# Side-chain changes in a minibinder against YbeY

A methionine, flanked by a glutamate and a proline, marked the loop at one end of the binding site on endoribonuclease YbeY from Sulfurimonas denitrificans. The site continued along a neighbouring strand to histidines in the target's helices.

Target sequence: MIDFDNRTSLNLHIEVIEQIASSLTNKEIELIVTDKDEMREINSAHRNIDKATDVLSFPYIEMPLSPLGSIVICSLHVEEKSKEFGHTLNDEFALLFIHGLLHLLGYDHEVDSGEMREEEARIIKEFNLPQSLIVRSEG

Starting binder, 81 residues: GRSVMQRELTLDNPDELRALVARIRSNDAYETTLRWDRDTGALQVRMTRDGIPQDATIRVVEAVDGRLRLRITYTAYVYAS

Nothing was measured in the laboratory; all structures and outcomes were computed. Each mutant of the binder was made from the best design so far and compared with it.

## The binder's helix and the target loop

The binder with Arg23Thr, Ile24Val and Val78Thr was predicted to be a weaker hit than the starting design. Helix residues Arg23 and Ile24 had covered the target's Met63, Pro64 and Leu65, while loop residue Val78 lay against target Arg47 and Phe58. Shorter or more polar side chains may have weakened this packing, but the mutant had no reliable pose to inspect.

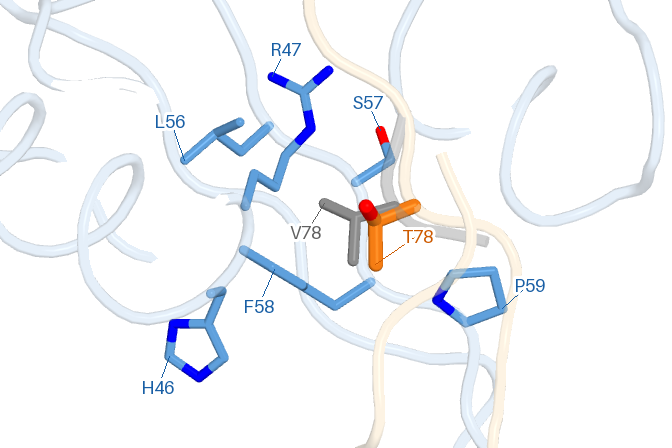
Val78Thr near target Arg47 and Phe58, with the old side chain gray, the new one orange and target residues blue. Each close-up shows one of several predicted models, with close polar atoms joined by dashes; the text follows the consensus of the predictions, so the two can differ.

With Leu11Phe, the modelled complex seemed just as tightly bound. Neither side chain at this position in the binder's first strand kept a steady contact with the target.

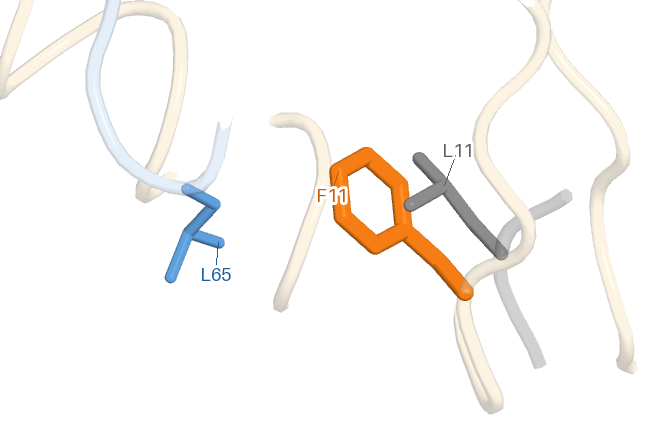
Leu11Phe with target Leu65.

Leu20Gly, Ile24Val and Ile58Gln together left the binder with a far weaker predicted hold. Helix residue Leu20 had grazed target Pro64, strand residue Ile58 had grazed target Met63, and Ile24 had packed against both. No dependable pose emerged. Loss of hydrophobic surface was a plausible cause, as was destabilization of the helix by glycine.

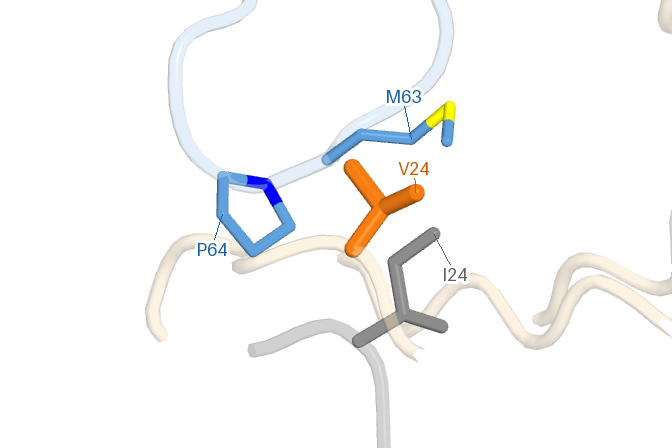
Ile24Val, laid onto the earlier design's pose, near target Met63 and Pro64.

Arg7Tyr, Ile24Gln and Met47Asn rendered the binder neither more nor less potent in the prediction. In the first strand, Tyr7 gave up arginine's salt bridge to target Glu30 and hydrogen bond to Ser70, but packed on target Tyr60, Ser66 and Pro67. Gln24 kept its predecessor's packing and added a hydrogen bond to the backbone of target Glu62, while Asn47 in the third strand made only light contact. Gains and losses may have cancelled.

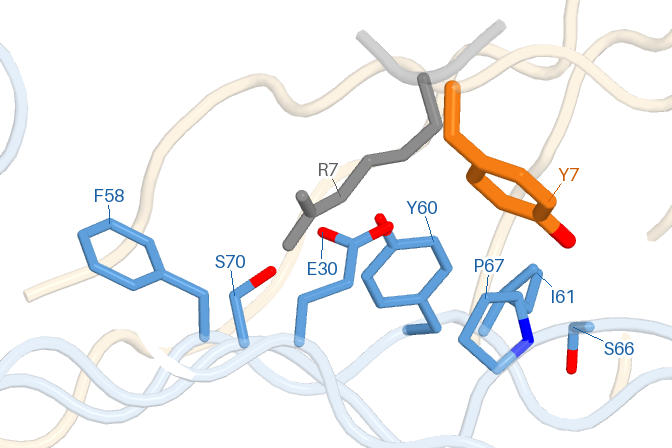
Arg7Tyr among target Glu30, Tyr60, Ser66, Pro67 and Ser70.

## The binder's strands

The binder with Ser3Tyr, Met47Asn and Tyr77Asp was a weaker predicted hit. Ser3 had rested against target His46, Met47 against target Ile61 and Met63, and Tyr77 lightly against target Ser57 and Pro59. The new pose was uncertain. Asn47 had been tolerated in the previous mutant, which suggested a problem with the bulk at position 3 or the negative charge at 77.

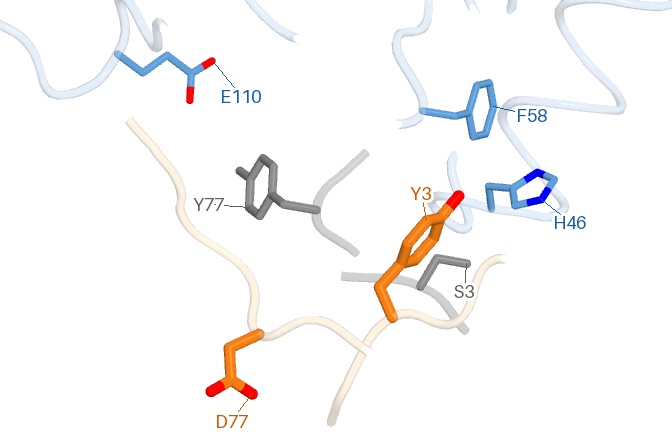
Ser3Tyr and Tyr77Asp, laid onto the earlier design's pose, with target His46, Phe58 and Glu110.

With Met47Arg, the computed complex seemed as tightly bound as before. Packing on target Ile61 and Met63 gave way to a hydrogen bond with the backbone of target Glu62. The binder's Ile58 and Ile72 now packed on that methionine, perhaps compensating.

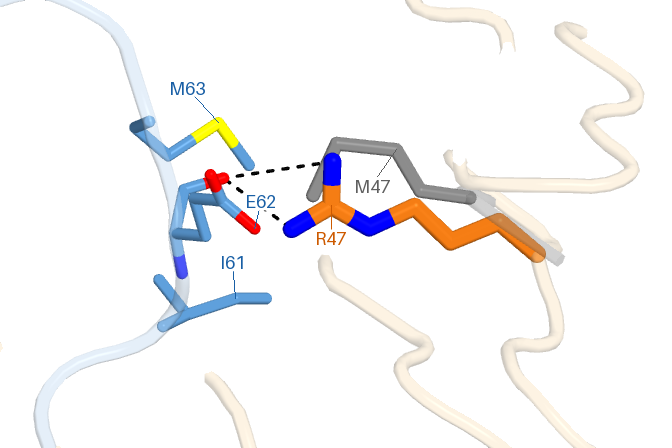
Met47Arg beside target Ile61, Glu62 and Met63.

Ala80Glu probably left predicted binding unchanged. In the binder's last strand, glutamate kept alanine's packing on target Arg47 and added a salt bridge to it, plus a hydrogen bond to target Thr53. However, the binder's Ser81 lost its backbone bonds to target Thr53 and Asp54, which may have offset the gain.

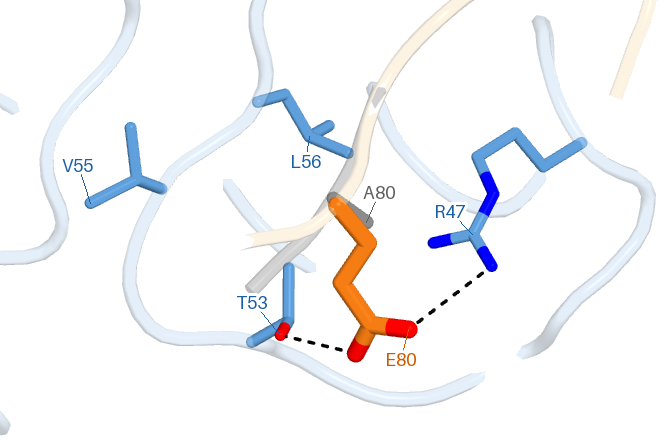
Ala80Glu near target Arg47 and Thr53.

Arg2Ala, Arg23Tyr and Tyr74Phe rendered the binder far less potent in the prediction. Arg2 had only brushed target His46, and Arg23 had packed on target Pro64 and Leu65. Tyr74, in the fifth strand, had packed on target Tyr60 and Ile61 and hydrogen-bonded to the backbone of Pro59. Phenylalanine lacks the hydroxyl for that bond, but without a credible pose or separate mutants, the cause stayed unresolved.

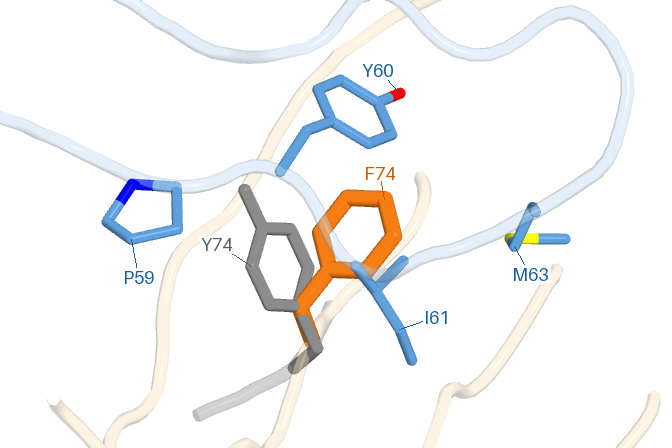
Tyr74Phe, laid onto the earlier design's pose, near target Pro59, Tyr60 and Ile61.

## The binder's C-terminal end

The binder with Ser81Tyr was predicted to be a comparable hit. This terminal residue kept its backbone bonds to target Thr53, Asp54 and Val55, and traded a hydrogen bond to target His99 for packing on Val55, Leu96 and His99. Backbone pairing, which needs no particular side chain, probably explained the tolerance.

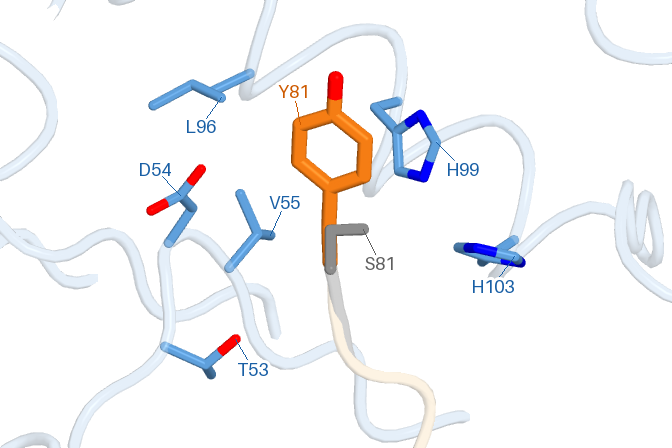
Ser81Tyr among target Thr53, Asp54, Val55, Leu96 and His99.

With Tyr74Met, Ala76Gln and Tyr79Met, the modelled complex seemed far more loosely bound. The binder lost the ring that had lain on target Tyr60 and Ile61, and another that had packed on target Ser57, Pro59, His103 and Asp108. Glutamine also added bulk where Ala76 had just reached target Pro59. Any of these could have contributed, and the mutant could not be placed reliably.

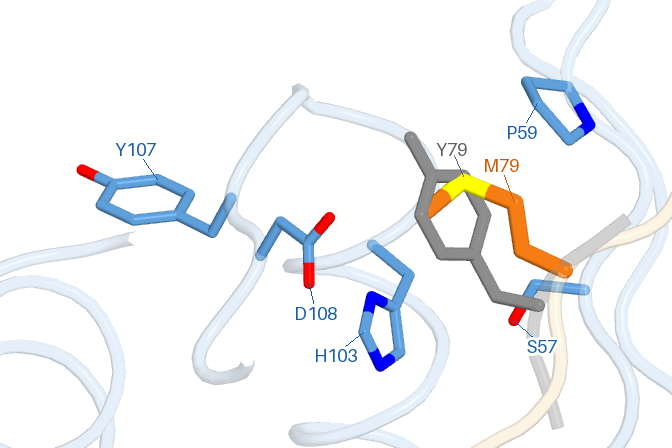
Tyr79Met near target Ser57, Pro59, His103 and Asp108.

Ser81Leu probably left the binder holding the target just as tightly in the model. Leucine packed on target Asp54, Val55 and His99 and, of serine's hydrogen bonds, kept only the backbone pairing with Val55. That pairing was common to every residue tried here.

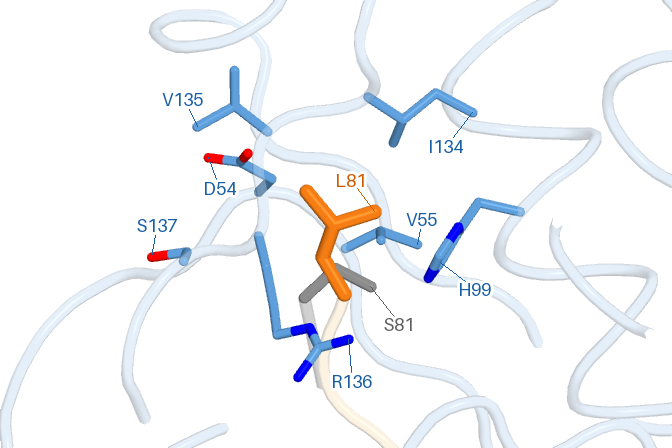
Ser81Leu near target Asp54, Val55 and His99.

## Around the target's prolines and Asp108

Arg23Ile made the binder neither more nor less potent in the prediction. Isoleucine kept the helix in contact with target Pro64 but no longer reached Leu65, suggesting that the arginine's length and charge were dispensable.

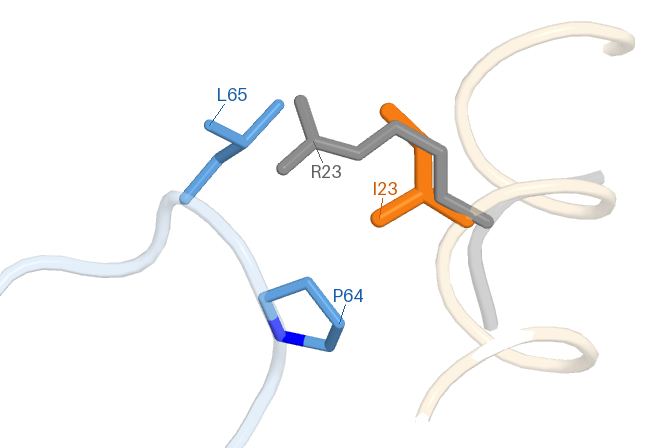
Arg23Ile with target Pro64 and Leu65.

The binder with Ala76Leu was a weaker predicted hit. Alanine in the fifth strand had made only glancing contact with target Pro59, and the mutant gave no trustworthy pose. Crowding was a likely explanation, consistent with the earlier mutant containing Gln76.

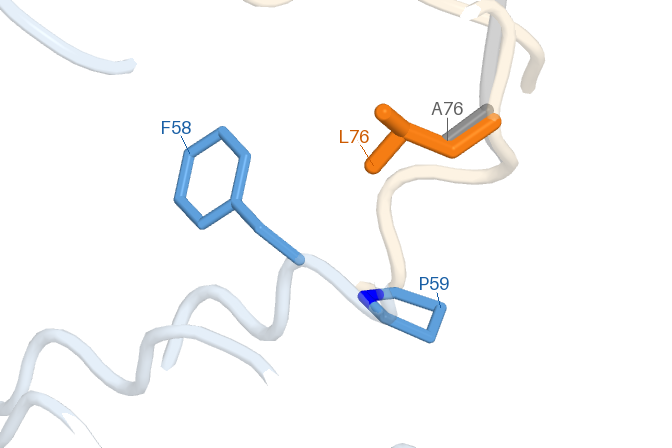
Ala76Leu beside target Phe58 and Pro59.

With Tyr77Lys, the computed complex seemed more tightly bound, and this mutant became the best design so far. Lysine replaced tyrosine's marginal contacts with target Ser57 and Pro59 by a salt bridge to target Asp108, although the binder's Arg7 lost its hydrogen bond to target Ser70. Charge complementarity probably accounted for the gain, and would also fit the poorer result of the mutant containing Asp77.

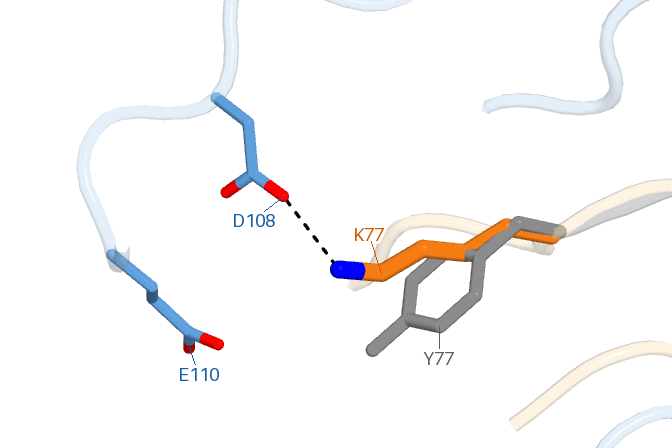
Tyr77Lys near target Asp108 and Glu110.

Leu20Tyr, added to the Lys77 design, left the binder with a tighter predicted hold and was carried forward. Leucine had scarcely reached target Pro64 and Leu65, whereas tyrosine packed on both and hydrogen-bonded to the proline's backbone. The binder's Val45 also gained contact with target Met63. The larger side chain apparently filled a gap between the binder's helix and the target loop.

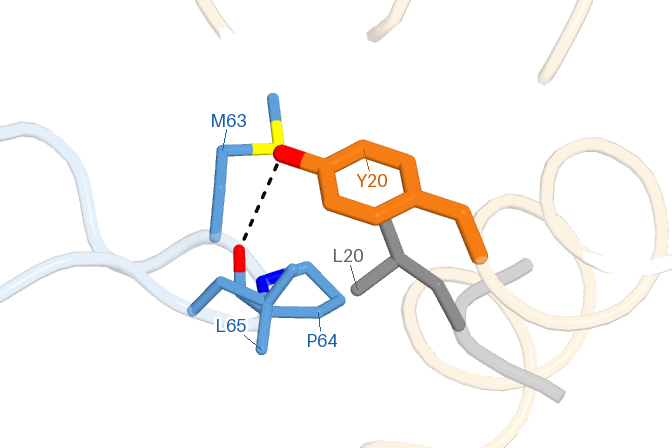
Leu20Tyr beside target Met63, Pro64 and Leu65.

## The binder's sheet and the target's aromatic residues

Tyr79Met alone rendered the binder neither more nor less potent in the prediction. Methionine kept the backbone pairing with target Ser57 and the packing on target His103 and Asp108, but lost packing on Ser57 and Pro59. The ring therefore appeared dispensable in this background, pointing tentatively to positions 74 and 76 in the earlier triple mutant.

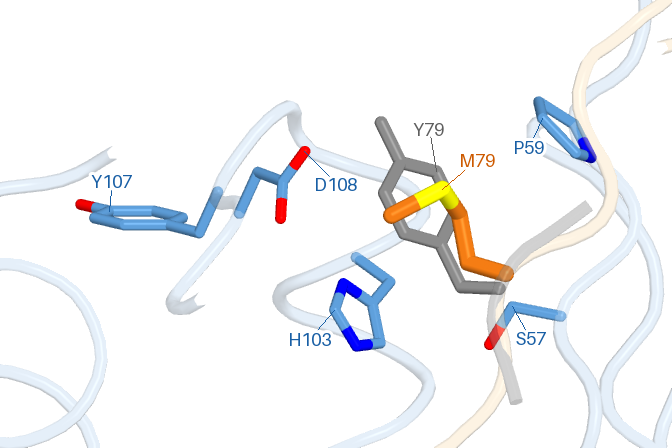
Tyr79Met with target Ser57, Pro59, His103 and Asp108.

The binder with Leu68Val was predicted to be a comparable hit. Neither leucine nor valine at this fifth-strand position stayed in contact with the target.

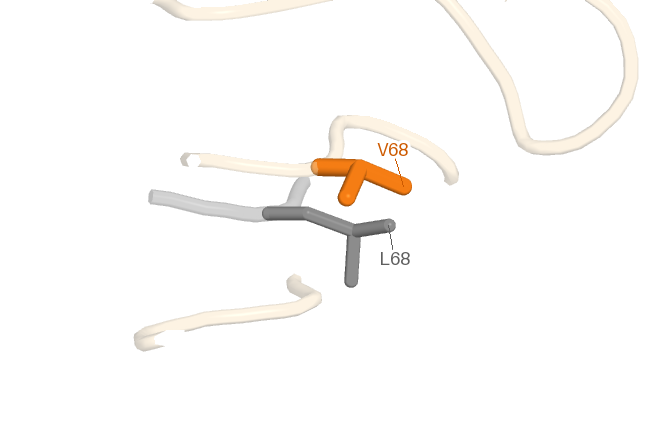
Leu68Val, with no target residue close enough to be drawn.

With Met5Ile, Leu9Asp and Tyr74Phe, the modelled complex seemed more tightly bound, and all were kept. In the first strand, Ile5 extended methionine's packing on target Phe58 to Tyr60, and Asp9 packed on target Leu65, which leucine had only grazed. Phe74 stayed on target Tyr60 and Ile61 without the hydrogen bond to Pro59, and the binder's Tyr20 lost its bond to target Pro64. Better packing may have outweighed these losses, though no single change could be credited. Phe74 had also appeared in a much weaker mutant, so its companions or background evidently mattered.

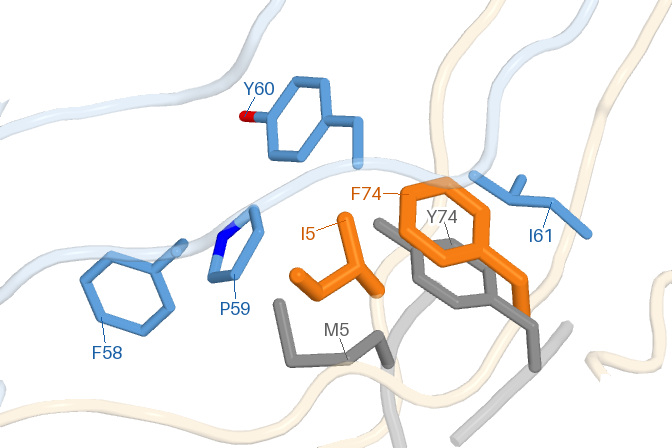
Tyr74Phe and Met5Ile around target Phe58, Pro59, Tyr60 and Ile61.

## The whole interface

The best design overall carried Met5Ile, Leu9Asp, Leu20Tyr, Tyr74Phe and Tyr77Lys. It was predicted to bind far more tightly than the starting design, with a confidently modelled interface.

Final binder: GRSVIQREDTLDNPDELRAYVARIRSNDAYETTLRWDRDTGALQVRMTRDGIPQDATIRVVEAVDGRLRLRITFTAKVYAS

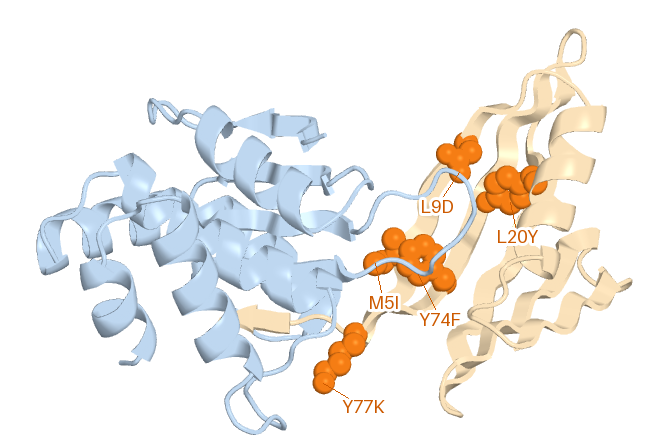
The final complex, with the target pale blue, the binder pale orange and side chains that differ from the start as orange spheres.

The predictions favored broad packing over the target from Phe58 to Leu65. The binder supplied this through a large Tyr20 on target Pro64 and Leu65, an aromatic residue at 74 on target Tyr60 and Ile61, and hydrophobic side chains at 5, 24, 45, 58 and 78. They also favored a positive charge at binder position 77, facing target Asp108. Binder residues 79 and 81 paired with the target strand through their backbones and accepted varied side chains.

The clearest thing to avoid was bulk at binder position 76. Combined changes argued less firmly against a negative charge at 77 and against shrinking several side chains over the target loop. An added salt bridge or hydrogen bond brought no predicted benefit at binder positions 47 and 80, where existing contacts were lost in exchange.